Replacements in a nanobody directed at a GFA family protein

The target was a GFA family protein from Hyphomicrobiales, with the sequence: MTWTGGCQCGAVRYEFAGEPLALYACHCIECRRQSASAFGMSFVVPRAGFRLTKGKTTVWTRRADSGRHVHCFFCPNCGSRLWHEREGVSEAVTIKAGSLDEPVDMARAIHIWTSRKLPGMTIPEGVVQFPQEPV

The site spanned strands and loops, mixing hydrophobic side chains with charged ones. The binder was a nanobody (VHH), with the starting sequence: QVQLQESGGGLVQAGGSLRLSCAASGRDLYIYEMAWFRQTPGKEREFVAAIILSDGKTLYADSVKGRLTISRGNAKNTVSLQMNVLKPDDTAVYYCAARVGPYSKTYHYWGQGTQVTVSS

The two are predicted to dock like this:
């Protein structure tokens, strides 16, 4: 299957051809900030099938709590966060799932840092979840 | 990068037993499910058994149900395959496989395989 996505203004586009690895819904404070939303959605895919199809990104690099660098790619014109790359995970790219043209299936998500979820949020029964990092 | 290592293969007489083990290392990604596949020369790789690591839920191929048992090992990210009442038809290379979430429909990570030979 080929997935497509891009930024809000249309200046940056990408695609991914292949099988995705995982979908995460992260409720931690940092993921709420970077998404400006209730949680961050991370669609983990093999790097081999991922490519830019239009435009160029800017990158911001931060140090995660684990001590690893996270490279955050976004549109320089409109600021949409598009994907991340984590130090030590060279074979995978983390697409910010809200930037995809097609909806992801949240019934298949792994919820992490659920101890930090917003009040009033319900996590569906039976989904894989962890109060903090997965173990 | 996730690496899988099988062990426990060997030669056994028909009706005998073997226990295979697989351990995953390279802890960059959460491992959701582990599975065993097998392959005989000239045939396609076939599914044998799978287990979800968080809750222990299992799935078996019809051809092995009741004779082979997958279980979680004592160490984290370790599974075993208990193989009883072995038949010559069970002769194959047995592969361990893993996937990192319920979103993936296929297994992305594979071991090198371990040979099981069942003599008559």

All structures and outcomes were computed, so experiments might show different effects. Residues are numbered sequentially along each chain, without an antibody scheme. Each variant was made from and compared with the incumbent, the best design up to that point.

1. Binder tyrosine 30 was changed to lysine and proline 102 to glutamine. Tyr30, in CDR1, had rested against target Ile110, Phe130 and Pro134, and Pro102, in CDR3, against target Arg108 and Ile110. The swap was predicted to leave a far weaker binder, with no reliable bound pose. Two polar chains probably suited this largely hydrophobic patch less than the rings had.

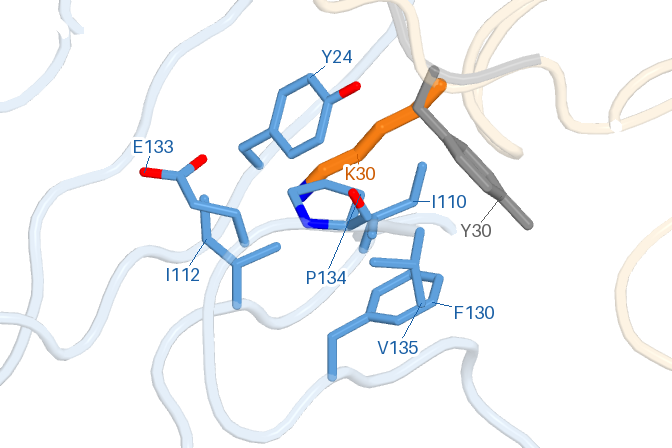
Tyrosine 30 to lysine, overlaid on the incumbent's pose, with the old side chain gray, the new one orange, and target residues including Ile110, Phe130 and Pro134 blue. Throughout, dashed lines are the polar contacts of just the one model drawn; some don't hold up in repeat predictions, and the text doesn't count them.

2. Binder tyrosine 32 was changed to isoleucine and glycine 101 to glutamine. Tyr32 (CDR1) had contacted target Val128, while Gly101 (CDR3) had grazed target Leu21 and Ile110. So edited, the nanobody was expected to bind much less strongly. It could not be placed confidently, and either lost aromatic contact or crowding at position 101 might have been responsible.

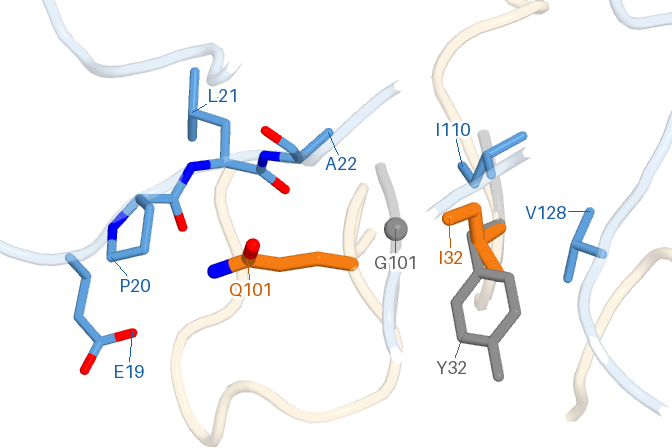
Glycine 101 to glutamine and tyrosine 32 to isoleucine, overlaid on the incumbent's pose near target Leu21, Ile110 and Val128.

3. Binder tyrosine 32 to isoleucine was paired with serine 104 to isoleucine. Tyr32 had touched target Val128, and Ser104 (CDR3) had brushed target Glu19, Pro20 and Leu21. The predicted effect was much weaker binding. No dependable pose emerged to explain it, and the two replacements could not be separated.

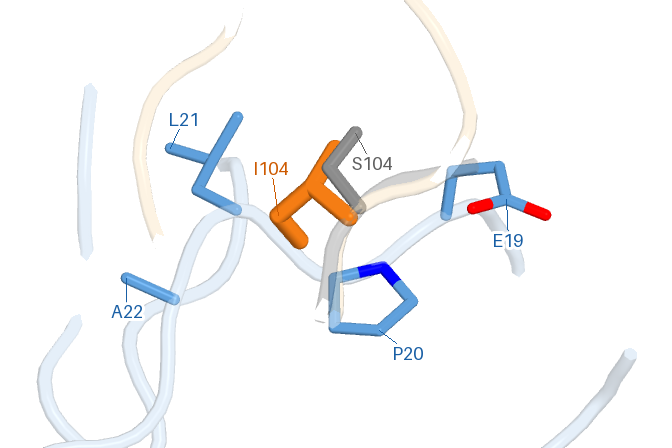
Serine 104 to isoleucine, overlaid on the incumbent's pose near target Glu19, Pro20 and Leu21.

4. Binder proline 102, which had lain against target Arg108 and Ile110, was changed to tyrosine. The variant was predicted to associate more readily and became the incumbent. Tyr102 kept both contacts, reached target Val128, and hydrogen-bonded to the backbone of target Ala109 and Val128. A large ring with a polar tip apparently suited this mix of hydrophobic surface and exposed backbone. Elsewhere, binder Tyr30 and Val100 gained contacts with target Tyr24, while binder Asp28 and Tyr32 eased away from target Val89 and Val128, respectively.

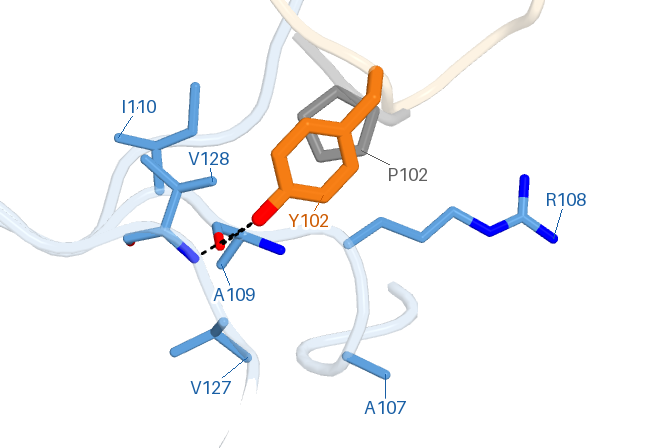
Proline 102 to tyrosine, with target Arg108, Ala109, Ile110 and Val128.

5. Binder aspartate 28 was changed to threonine and glycine 101 to serine. Asp28 (CDR1) had formed salt bridges with target Arg68 and Arg86, and Gly101 had lightly touched target Leu21, Ala22 and Ile110. With both introduced, computed affinity fell sharply. The pose was uncertain, but neutral threonine could not have preserved the salt bridges.

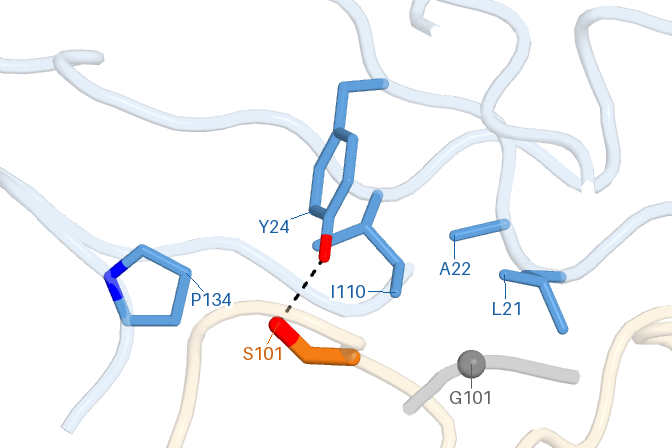
Glycine 101 to serine, with target Leu21, Ala22 and Ile110.

6. Binder aspartate 28, the partner of target Arg68 and Arg86, was changed to threonine alone. This variant showed far poorer predicted binding and no reliable pose. Threonine, short and branched next to the backbone, probably gave up the charge pairing without supplying another contact.

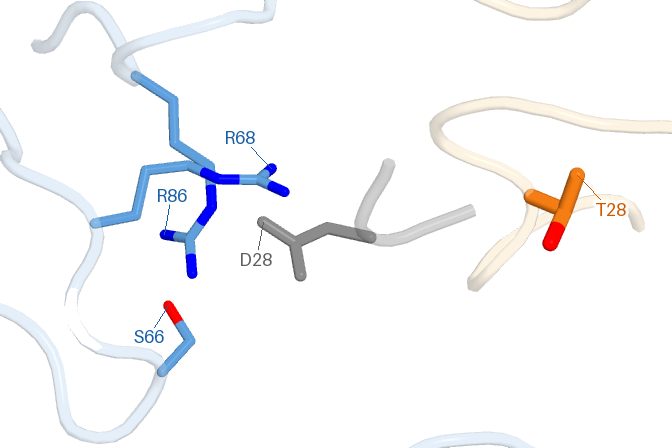
Aspartate 28 to threonine, overlaid on the incumbent's pose near target Ser66, Arg68 and Arg86.

7. Binder isoleucine 52, a CDR2 residue without persistent target contact, was changed to threonine. The swap was predicted to leave an about equally good binder and was not retained. Thr52 also made no lasting contact, which probably explained the tolerance.

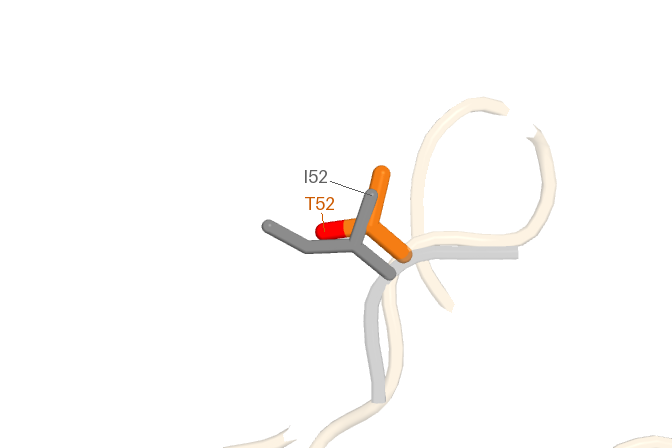
Isoleucine 52 to threonine, with no target residue near enough to be drawn.

8. Binder arginine 27 was changed to serine and tyrosine 30 to lysine. Arg27 (CDR1) had lain against the similarly charged target Arg68, and Tyr30 against target Tyr24, Phe130 and Pro134. With these replacements, the nanobody was expected to bind far less strongly, and its placement was uncertain. Any relief of repulsion was presumably outweighed by exchanging the ring for a charge.

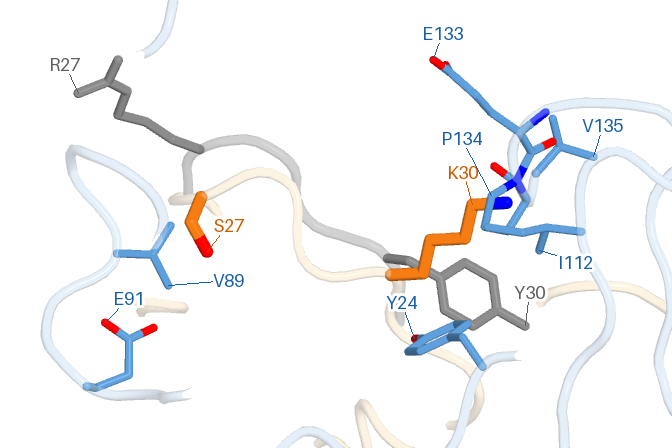
Tyrosine 30 to lysine and arginine 27 to serine, overlaid on the incumbent's pose near target Tyr24, Val89 and Pro134.

9. Binder tyrosine 30 was changed to arginine and serine 104 to valine. Tyr30 had contacted target Tyr24, Phe130 and Pro134, and Ser104 had hydrogen-bonded to the backbone of target Pro20. The computed effect was much weaker binding, without a trustworthy pose. A charge among the target's rings, loss of the serine hydroxyl, or both could have contributed.

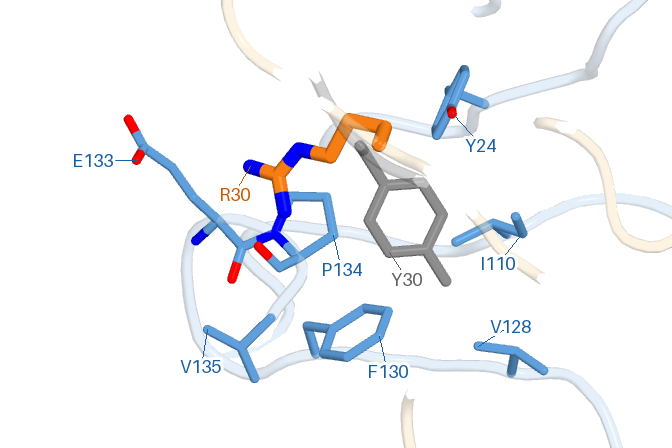
Tyrosine 30 to arginine, overlaid on the incumbent's pose near target Tyr24, Phe130 and Pro134.

10. Binder tyrosine 30, seated against target Tyr24, Phe130 and Pro134, was changed to lysine alone. The variant was predicted to associate far less readily and could not be positioned reliably. This replacement could therefore have accounted for variants 1 and 8, probably because a flexible, charged chain matched the nonpolar surface poorly.

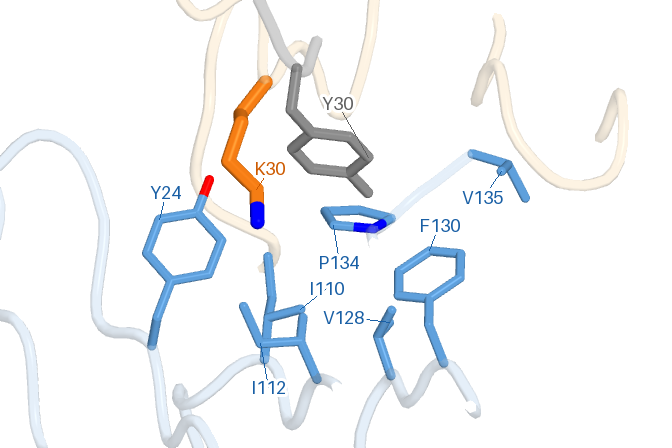
Tyrosine 30 to lysine, overlaid on the incumbent's pose near target Tyr24, Ile110, Phe130 and Pro134.

11. Binder arginine 27 was changed to serine and aspartate 28 to leucine. Arg27 had abutted target Arg68, and Asp28 had paired with target Arg68 and Arg86. With both introduced, predicted affinity rose, and the variant became the incumbent. Ser27 made no steady contact, while Leu28 settled against target Arg68, Gly88 and Val89. Binder Leu29 also reached target Val89, although binder Tyr30 lost target Tyr24. Nonpolar packing and reduced repulsion may together have more than offset the salt bridges, but neither replacement was tested alone.

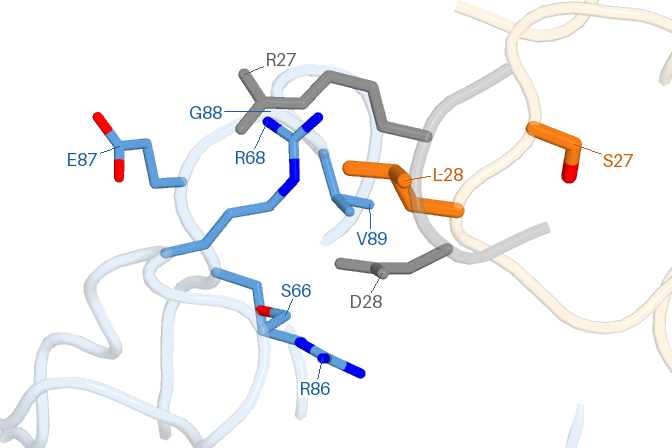
Aspartate 28 to leucine and arginine 27 to serine, with target Arg68, Arg86, Gly88 and Val89.

12. Binder glycine 101 was changed to serine and serine 104 to glycine. Gly101 had skimmed target Leu21, Ala22 and Ile110, and Ser104 had bonded to the backbone of target Pro20. The exchange left a far weaker predicted binder with no dependable pose. Moving the glycine may have altered the shape of CDR3, besides removing the hydroxyl at position 104.

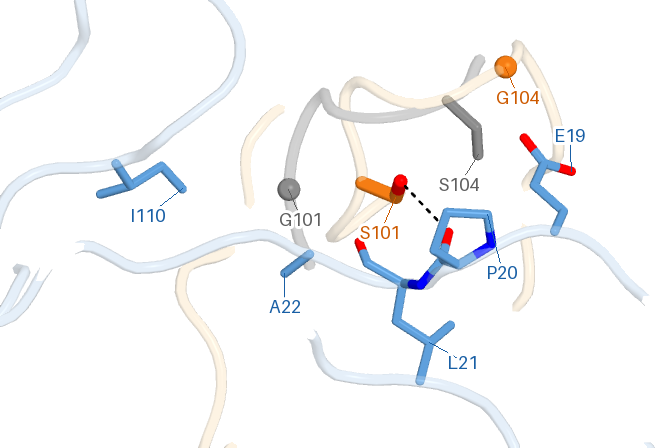
Glycine 101 to serine and serine 104 to glycine, with target Pro20, Leu21, Ala22 and Ile110.

13. Binder tyrosine 32 was changed to isoleucine and tyrosine 103 to tryptophan. Tyr32 had only grazed target Val128. Tyr103 (CDR3) had nestled among target Trp3, Pro20, Ala22, Leu23, Phe43, Asp105 and Arg108, hydrogen-bonding to the last two. So edited, the nanobody was expected to bind much less strongly. Trp103 stayed in the pocket but lost both hydrogen bonds and its contacts with target Ala22 and Asp105. Ile32 took over target Ile110 and Phe130 from binder Tyr30. Either a poorer pocket fit or the CDR1 rearrangement could have been responsible.

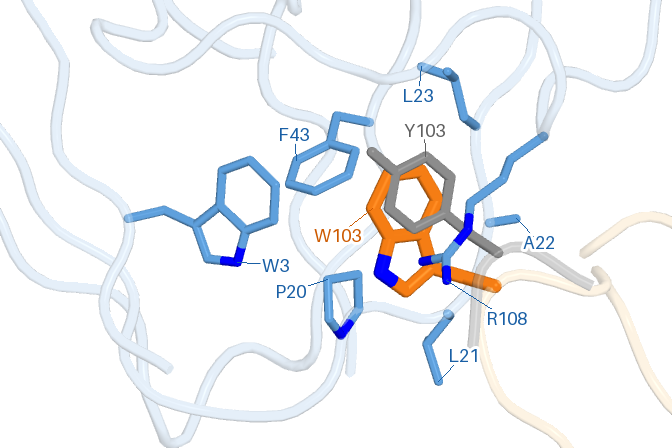
Tyrosine 103 to tryptophan, with target Trp3, Pro20, Leu23, Phe43 and Arg108.

14. Binder leucine 28 was changed to threonine and leucine 29 to phenylalanine. Both CDR1 leucines had touched target Val89, and Leu28 had also met target Arg68 and Gly88. The predicted effect was much weaker binding. Neither new residue held a steady contact, suggesting that this part of CDR1 had lost its hydrophobic grip.

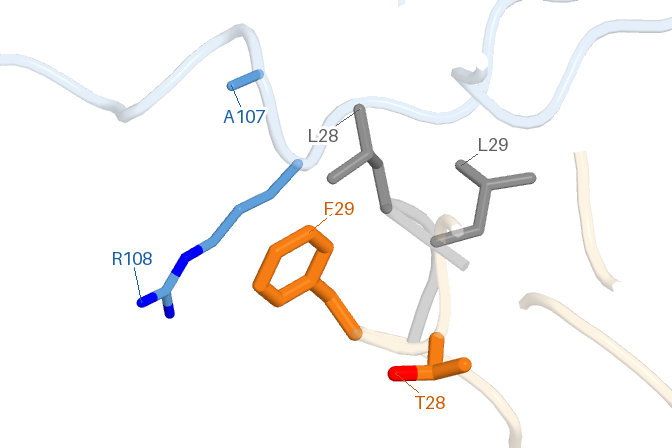
Leucine 28 to threonine and leucine 29 to phenylalanine, with the incumbent overlaid on the variant's pose near target Ala107 and Arg108.

15. In CDR3, binder arginine 99 was changed to lysine and histidine 108 to tyrosine. Arg99 had made no lasting target contact, and His108 had rested on target Leu21. The variant was predicted to associate more readily and became the incumbent. Lys99 likewise lacked steady contact, whereas Tyr108 spanned target Leu21 and Pro46. Binder Tyr30 gained target Val135, and binder Ser104 moved its hydrogen bond from target Pro20 to Glu19. The larger ring plausibly helped by covering more nonpolar surface, although its contribution was not isolated.

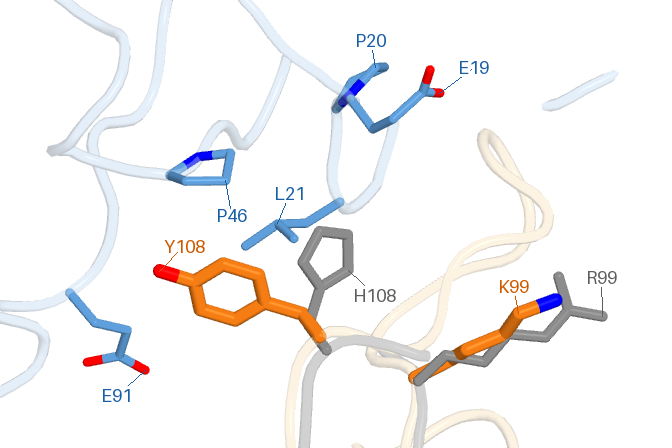
Histidine 108 to tyrosine and arginine 99 to lysine, with target Glu19, Leu21 and Pro46.

16. Binder leucine 28 was changed to isoleucine and tyrosine 102 to arginine. Leu28 had contacted target Arg68, Gly88 and Val89, and its backbone had bonded to target Arg86. Tyr102 had engaged target Arg108, Ala109, Ile110 and Val128. With both introduced, computed affinity fell steeply. Ile28 held no steady contact, and Arg102 merely brushed target Ala107, Arg108 and Val128. Altered branching at position 28 and a positive charge beside target Arg108 were both plausible causes.

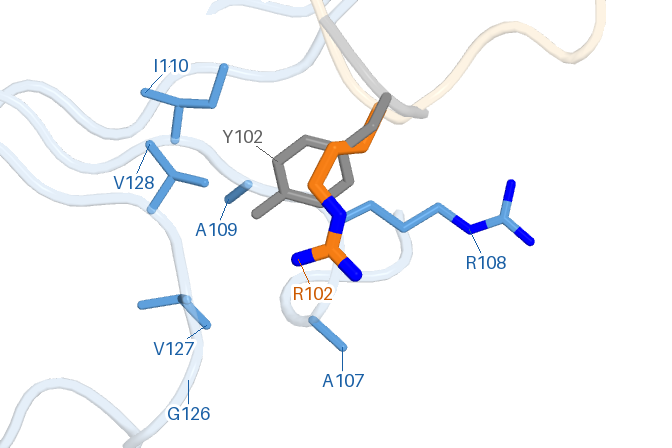
Tyrosine 102 to arginine, with target Ala107, Arg108, Ile110 and Val128.

17. Binder tyrosine 30, which had contacted target Ile110, Phe130, Pro134 and Val135, was changed to phenylalanine. The variant showed essentially unchanged predicted binding, and the incumbent stood. Phe30 kept all those contacts except target Val135, suggesting that the ring mattered more than its hydroxyl.

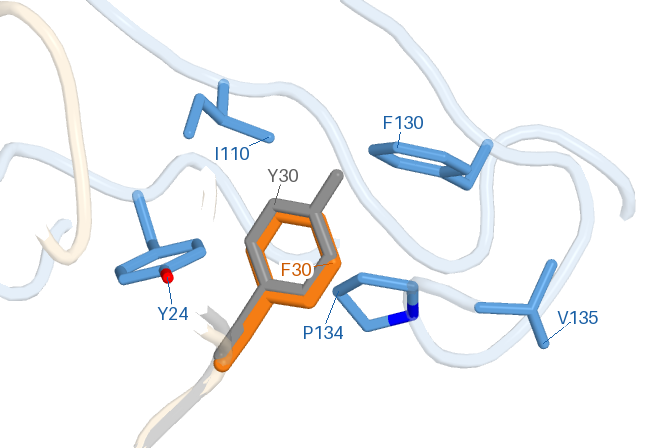
Tyrosine 30 to phenylalanine, with target Ile110, Phe130, Pro134 and Val135.

18. Binder tyrosine 103 was changed to threonine and serine 104 to histidine. Tyr103 had occupied the pocket around target Trp3, Leu23 and Phe43, and Ser104 had hydrogen-bonded to target Glu19. The swap was predicted to leave a far weaker binder, with no reliable pose. Threonine was probably too small for the pocket, though histidine may also have contributed.

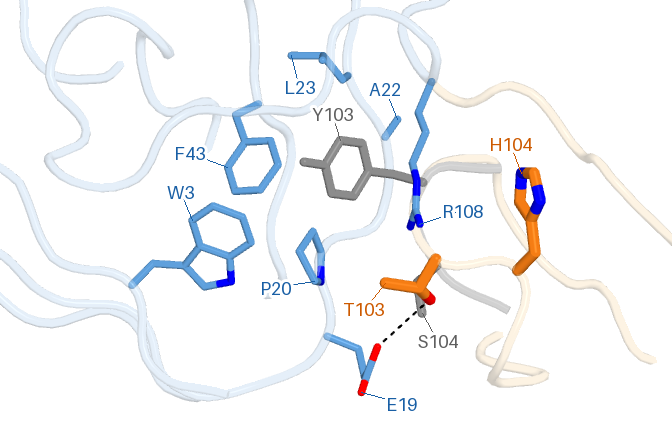
Tyrosine 103 to threonine and serine 104 to histidine, with target Trp3, Glu19, Leu23 and Phe43.

The best design overall was variant 15, which had a confidently modelled interface and was predicted to bind far better than the starting nanobody. It carried arginine 27 to serine, aspartate 28 to leucine, arginine 99 to lysine, proline 102 to tyrosine and histidine 108 to tyrosine.

Its sequence was: QVQLQESGGGLVQAGGSLRLSCAASGSLLYIYEMAWFRQTPGKEREFVAAIILSDGKTLYADSVKGRLTISRGNAKNTVSLQMNVLKPDDTAVYYCAAKVGYYSKTYYYWGQGTQVTVSS

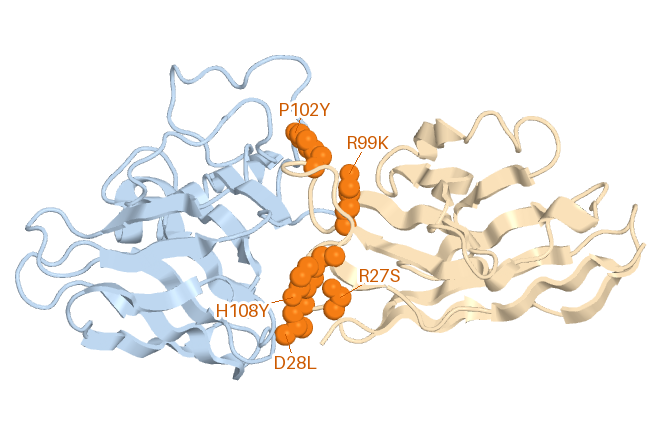
The whole final complex, with the target pale blue, the binder pale orange, and side chains that differ from the start as orange spheres.

The predictions favored an interface carried by aromatic binder residues. Tyr103 filled the pocket at target Trp3, Leu23 and Phe43, and Tyr102 covered target Arg108, Ile110 and Val128, each also hydrogen-bonding to the target backbone. Binder position 30 accepted tyrosine or phenylalanine against target Ile110, Phe130 and Pro134. Paired replacements further supported binder Tyr108 over target Leu21 and Pro46, and binder Leu28, beside a small neutral residue 27, against target Arg68 and Val89.

The clearest things to avoid in the binder were lysine at position 30 and threonine at 28, each sufficient for a large predicted loss. Less certainly, since the evidence came from pairs, the predictions disfavored arginine at 30 or 102, isoleucine at 28, and tryptophan or threonine at 103. On the same footing, they favored keeping binder Leu29 and Tyr32, along with the small Gly101 and Ser104 that flanked the two central tyrosines.